The target is an RNA polymerase sigma-70 region 2 domain-containing protein from Bacillaceae.

Target sequence (residues named without a prefix): MQFEQLATQYTPMIHRIMNKLHIYKNKEDYHQIGLIALWEAHTKFDSAKGAFPPYAYSYIQGRILNALTKDAAFSDKPS

Starting antibody Fv (heavy chain H: and light chain L:, each numbered sequentially): VH: EVQLVESGGGLVQPDGSLRLSCAVSGYSINSRYGSNWIRQTPGKGLEWVASVNGVGNAAYNPSVKGRITISRDGSKNTFYLQMNSLRAEDTAVYYCAKDRNTPDGYGFDVWGQGTLVTVSS VL: DIQLTQSPSSLSASVGDRVTITCRASKSVSDDFASDLNWYQQKPGRAPKLLIYAASTLQSGVPSRFSGSGSGTHFTLTISSLQPEDFATYYCQQDLRPPYTFGQGTKVEIK

All structures and outcomes here reflect a prediction model's reading of the interface, not laboratory measurements.

Trial 1 swaps H:Asn53 to Ser and H:Ala59 to Arg in CDR-H2. The asparagine lies against target Leu21 and hydrogen-bonds to its backbone, while the alanine rests on His22 and Tyr24. Computed binding goes down, and the starting design remains the parent, the best design so far. The variant cannot be placed reliably. Serine may be too short for the hydrogen bond, or arginine too large for the alanine's site.

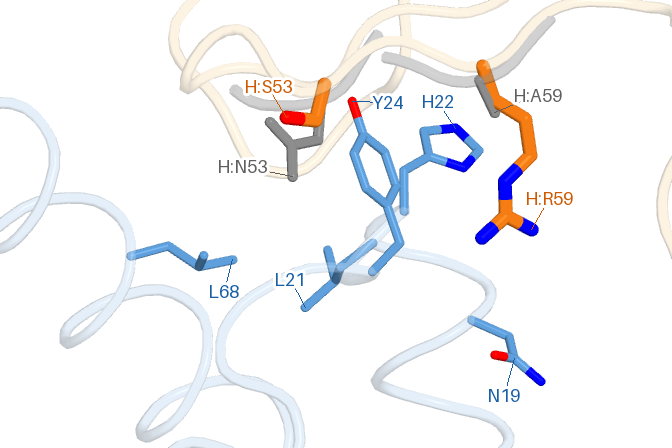
H:Asn53 to Ser and H:Ala59 to Arg, with old side chains gray, new ones orange, and target residues including Leu21, His22 and Tyr24 blue. The close-ups each come from a single predicted structure, whose polar contacts are dashed; the text follows the consensus of the predictions, so the two can differ.

Trial 2 changes H:Thr102 to Val and L:Asp31 to Lys. The threonine only grazes Tyr57, whereas the aspartate forms a salt bridge with Arg16. By the model, this variant is far less likely to bind, and it is dropped. No dependable complex emerges, but charge reversal is a plausible cause, since lysine would repel Arg16.

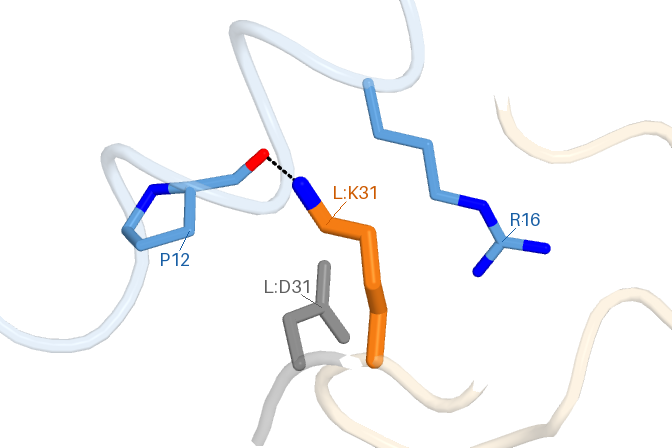
L:Asp31 to Lys, beside target Pro12 and Arg16.

Trial 3 combines H:Arg32 to Lys with H:Arg100 to Leu. The first arginine leans on Gln61, and the second has no lasting target contact. The pair is predicted to be advantageous and enters the parent. H:Lys32 merely brushes Gln61 and Leu65, and H:Leu100 makes no steady contact, so the contacts do not explain the gain.

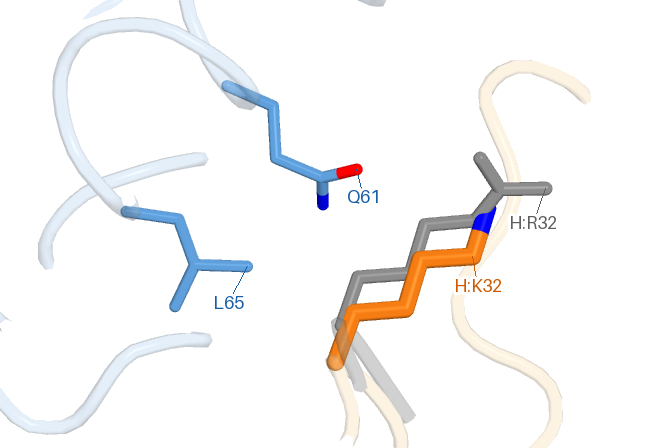
H:Arg32 to Lys, near target Gln61 and Leu65.

Trial 4 swaps H:Ser51 to Gly, at a contact with His22, and L:Asp31 to Glu, at the salt bridge with Arg16. Computed binding falls steeply, so the parent stands. The binding arrangement becomes uncertain. Glycine removes the side chain that meets His22, and glutamate holds its charge farther out than aspartate; either could be responsible.

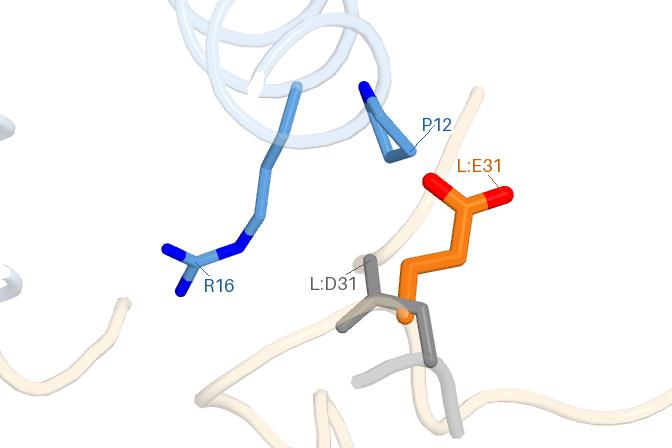
L:Asp31 to Glu, with target Pro12 and Arg16.

In trial 5 the swaps are H:Ala59 to Leu and L:Ala34 to Gly. H:Ala59 sits against His22 and Tyr24, and L:Ala34 is at the edge of contact with Arg16. The model rates the variant less likely to bind, and neither swap is kept. Leucine retains both partners and the glycine backbone hydrogen-bonds to Arg16, but H:Ser51 loses His22. Crowding near His22 or a looser CDR-L1 may outweigh the added contacts.

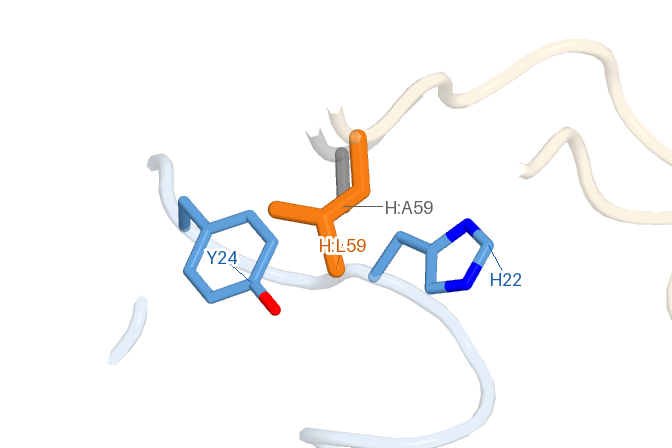
H:Ala59 to Leu, beside target His22 and Tyr24.

Trial 6 changes H:Pro103 to Glu and L:Ala34 to Leu. The proline lies on Pro54 and Tyr57, and the alanine skims Arg16. Both together are predicted to be tolerated, without a gain, and the parent is retained. Glutamate keeps the proline's partners, leucine settles against Arg16, and H:Asn101 gains a hydrogen bond to Tyr57. Additional contact evidently need not improve the prediction.

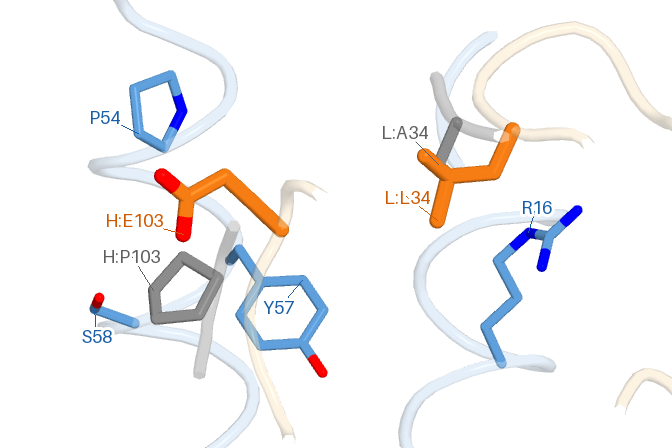
H:Pro103 to Glu and L:Ala34 to Leu, with target Arg16, Pro54 and Tyr57.

Trial 7 alters CDR-H3 with H:Asn101 to Arg and H:Pro103 to Ser. The asparagine hydrogen-bonds to Gln61, and the proline contacts Pro54 and Tyr57. The combination is predicted to be severely damaging and is discarded. The model finds no convincing placement. Because position 103 has already accepted glutamate, suspicion falls on the long, charged arginine replacing a compact hydrogen-bonding amide.

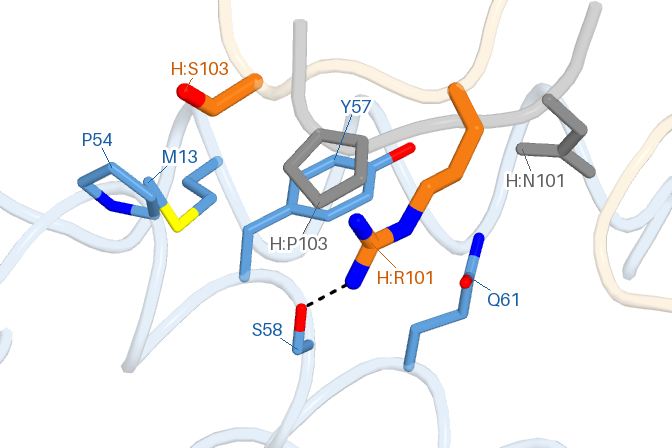
H:Asn101 to Arg and H:Pro103 to Ser, near target Pro54, Tyr57 and Gln61.

Trial 8 pairs H:Pro103 to Val with L:Leu96 to Gln. The proline rests on Pro54 and Tyr57, while the leucine lightly touches Arg16, Asn19 and Lys20. Computed binding is essentially unchanged, and the parent stays. Valine preserves the packing and its backbone hydrogen-bonds to Arg16; glutamine grazes only Asn19. Losses elsewhere, of H:Ser51 on His22 and H:Ala59 on Tyr24, may offset what is gained.

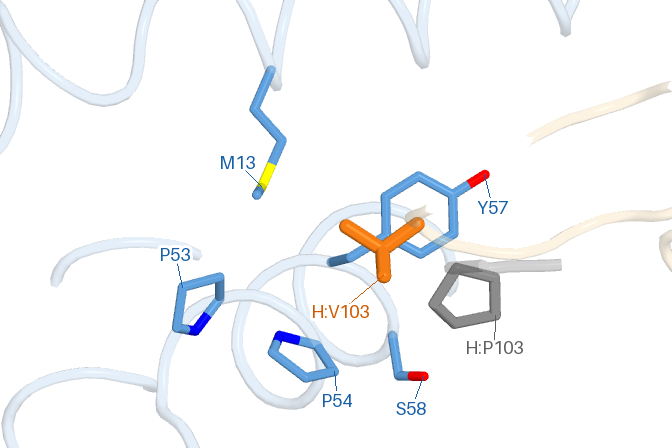
H:Pro103 to Val, among target Met13, Pro53, Pro54 and Tyr57.

Trial 9 swaps H:Gly34 to Leu and H:Pro103 to Ser. The glycine has no consistent target partner, and the proline again meets Pro54 and Tyr57. Computed binding goes up, making this variant the parent. H:Leu34 now reaches Lys20 and His22, serine keeps the proline's contacts, and H:Asn57 gains hydrogen bonding with His22, although H:Ser51 loses its contact there. The leucine probably fills unused space, but its effect is not isolated.

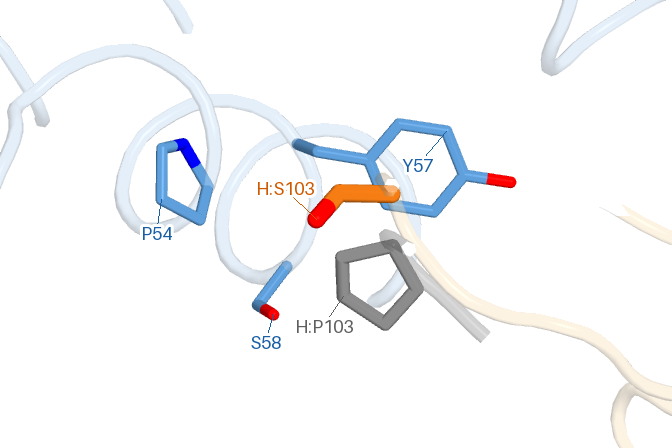
H:Pro103 to Ser, beside target Pro54, Tyr57 and Ser58.

Trial 10 makes one swap in CDR-L3, L:Pro98 to Val, where the proline just reaches Tyr24. The result is more likely to bind, by the model, and is carried forward. Valine touches His22 and Tyr24 only lightly. Meanwhile H:Val55 regains contact with Thr69, and the backbone of H:Asn57 gives up a hydrogen bond to His22. The benefit may be indirect, through a small adjustment of the interface.

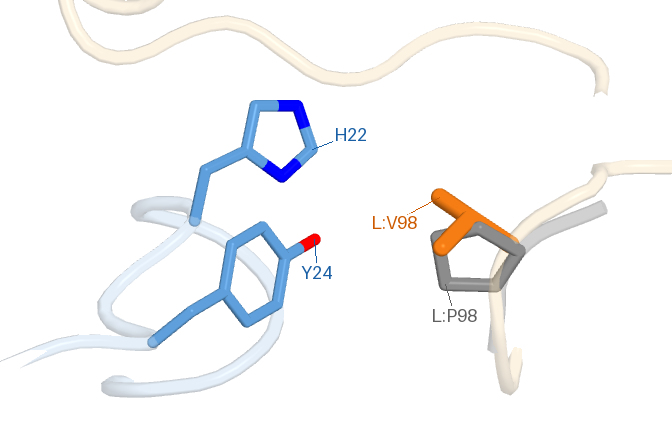
L:Pro98 to Val, near target His22 and Tyr24.

Trial 11 changes H:Asp104 to Ala and L:Asp36 to Leu. H:Asp104 has no stable target contact, but L:Asp36 forms a salt bridge with Arg16. The swaps are predicted to be advantageous, and both join the parent. Leucine lies against Arg16, which gains hydrogen bonds from H:Tyr106 and the H:Ser103 backbone. With L:Asp31 still supplying a countercharge, packing and hydrogen bonds may serve this arginine better than another acid, though removing H:Asp104 could also contribute.

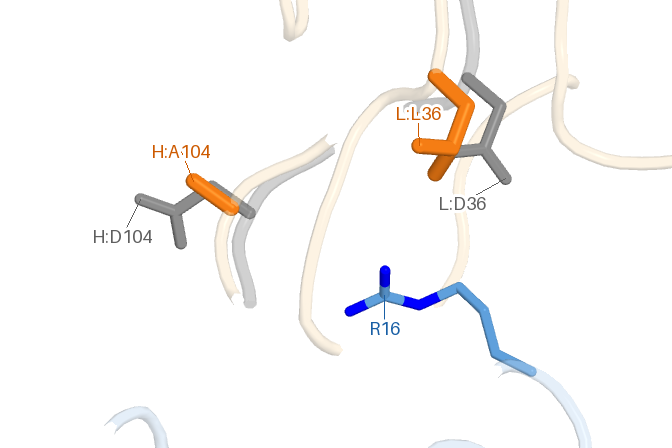
L:Asp36 to Leu and H:Asp104 to Ala, with target Arg16.

Trial 12 introduces H:Thr102 to Leu and H:Tyr106 to Leu. The threonine brushes Arg16 and Tyr57; the tyrosine hydrogen-bonds to both and packs against them and Lys20. Computed binding drops sharply, and the variant is set aside. Its position on the target is unresolved. Loss of the tyrosine is the likelier cause, as leucine offers neither a broad ring nor a hydroxyl, although both trials that alter H:Thr102 fare badly.

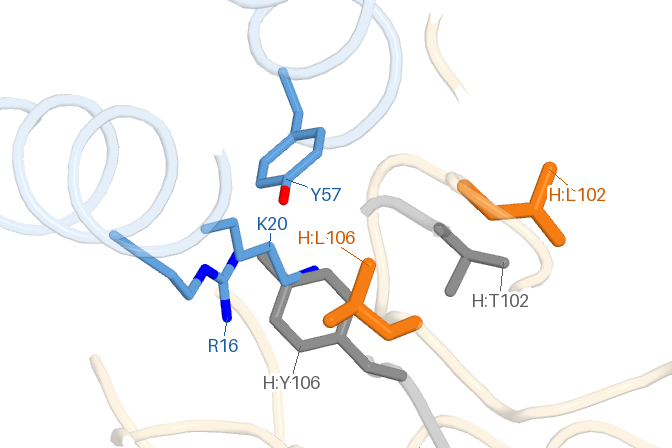
H:Tyr106 to Leu and H:Thr102 to Leu, among target Arg16, Lys20 and Tyr57.

Trial 13 tests H:Ser51 to Val alone. In the current parent this serine is again in contact with His22. The swap is predicted to be highly damaging and is not kept. Valine still meets His22, but H:Leu34 no longer does. A branched side chain seems to crowd this site and disturb the histidine's fit.

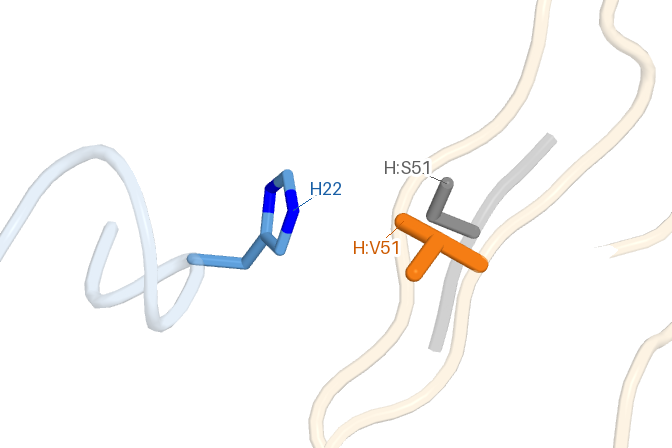
H:Ser51 to Val, beside target His22.

Trial 14 swaps L:Phe33 to Leu, replacing a ring that covers Tyr10, Met13 and Pro53. By the model, the variant is less likely to bind, so phenylalanine stays. Leucine contacts Met13 and Arg16 but misses Tyr10 and Pro53, and H:Tyr106 loses its hydrogen bond to Arg16. The smaller side chain apparently cannot span this hydrophobic patch.

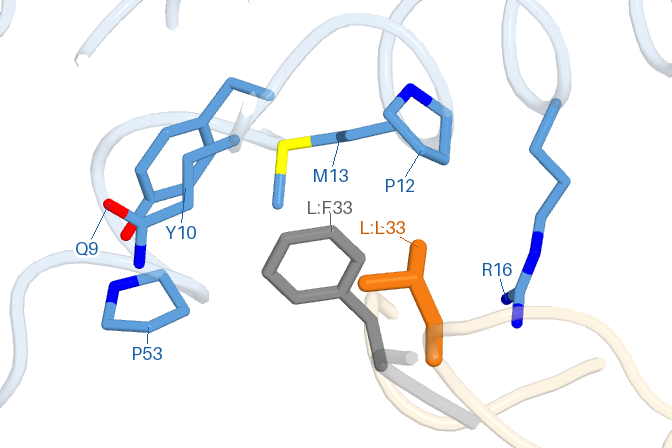
L:Phe33 to Leu, with target Tyr10, Met13, Arg16 and Pro53.

Trial 15 combines H:Lys32 to Val with H:Ser51 to Thr. The lysine skims Leu21, Gln61 and Leu65, and the serine adjoins His22. A large fall in computed binding leaves the parent in place. Valine rests on Gln61 and threonine on His22, while H:Leu34 loses His22 and H:Ala59 loses Tyr24. The resemblance to trial 13 points to branching at position 51, even with a hydroxyl retained, though H:Val32 may share the blame.

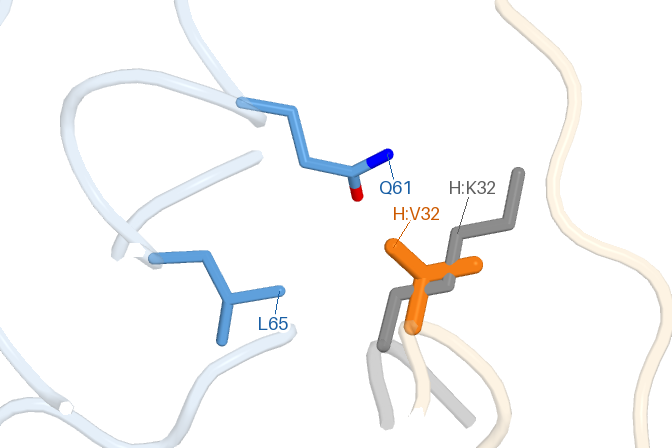
H:Lys32 to Val, near target Gln61 and Leu65.

Trial 16 changes H:Asn57 to Gly. The asparagine lies against His22 and hydrogen-bonds to its backbone. The swap is predicted to be tolerated, but brings no advantage and is not adopted. Glycine scarcely reaches His22, suggesting that the asparagine's contacts are dispensable while other residues surround the histidine.

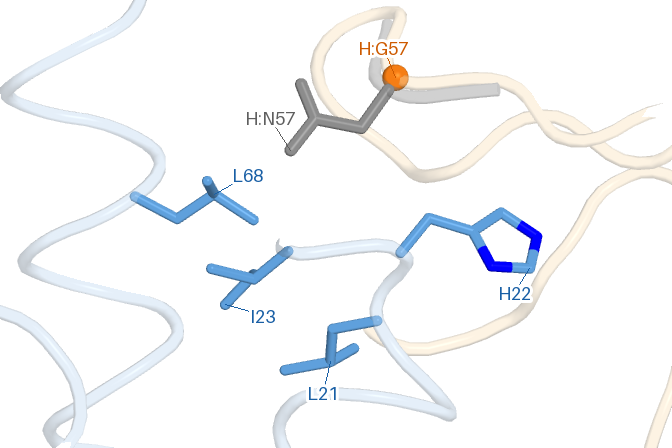
H:Asn57 to Gly, with target Leu21, His22, Ile23 and Leu68.

The best design overall is the parent established in trial 11. It carries H:Arg32 to Lys, H:Gly34 to Leu, H:Arg100 to Leu, H:Pro103 to Ser, H:Asp104 to Ala, L:Asp36 to Leu and L:Pro98 to Val. The model is confident of its interface and rates it far more likely to bind than the starting design.

Final sequence: VH: EVQLVESGGGLVQPDGSLRLSCAVSGYSINSKYLSNWIRQTPGKGLEWVASVNGVGNAAYNPSVKGRITISRDGSKNTFYLQMNSLRAEDTAVYYCAKDLNTSAGYGFDVWGQGTLVTVSS VL: DIQLTQSPSSLSASVGDRVTITCRASKSVSDDFASLLNWYQQKPGRAPKLLIYAASTLQSGVPSRFSGSGSGTHFTLTISSLQPEDFATYYCQQDLRVPYTFGQGTKVEIK

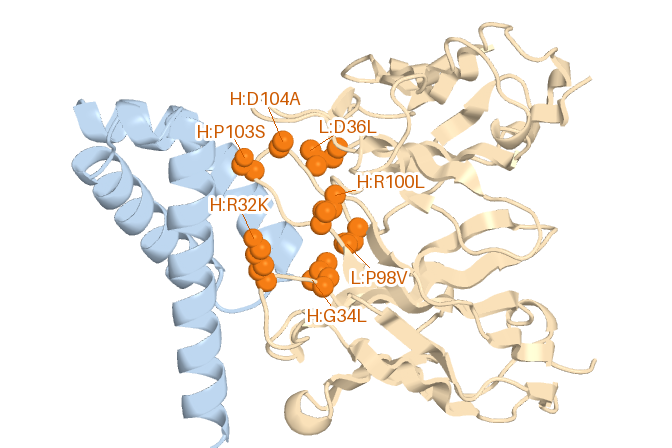
The whole final complex, with the target pale blue, the binder pale orange, and side chains that differ from the start as orange spheres.

The predictions favor a binder that meets the target's Arg16 and Lys20 with both charge and packing. L:Asp31 and H:Asp99 supply the respective salt bridges, L:Leu36 and H:Leu34 add nonpolar contact, and H:Tyr106 spans both residues and Tyr57. They also favor an aromatic ring at L:Phe33 over Tyr10, Met13 and Pro53, and probably a compact amide at H:Asn101 for Tyr57 and Gln61. Around His22, small side chains at H:Ser51 and H:Ala59 appear to fit best, while H:Asn53 hydrogen-bonds to the Leu21 backbone and H:Val55 covers Leu68 and Thr69. Valine is preferred to proline at light-chain position 98, and heavy-chain positions 57 and 103 allow some variation.

The clearest things to avoid are branching at H:Ser51 and exchanging the ring of L:Phe33 for leucine. On the less direct evidence of paired swaps, the predictions also discourage replacing H:Tyr106, H:Thr102 or H:Asn101, and reversing the charge or extending the reach of L:Asp31.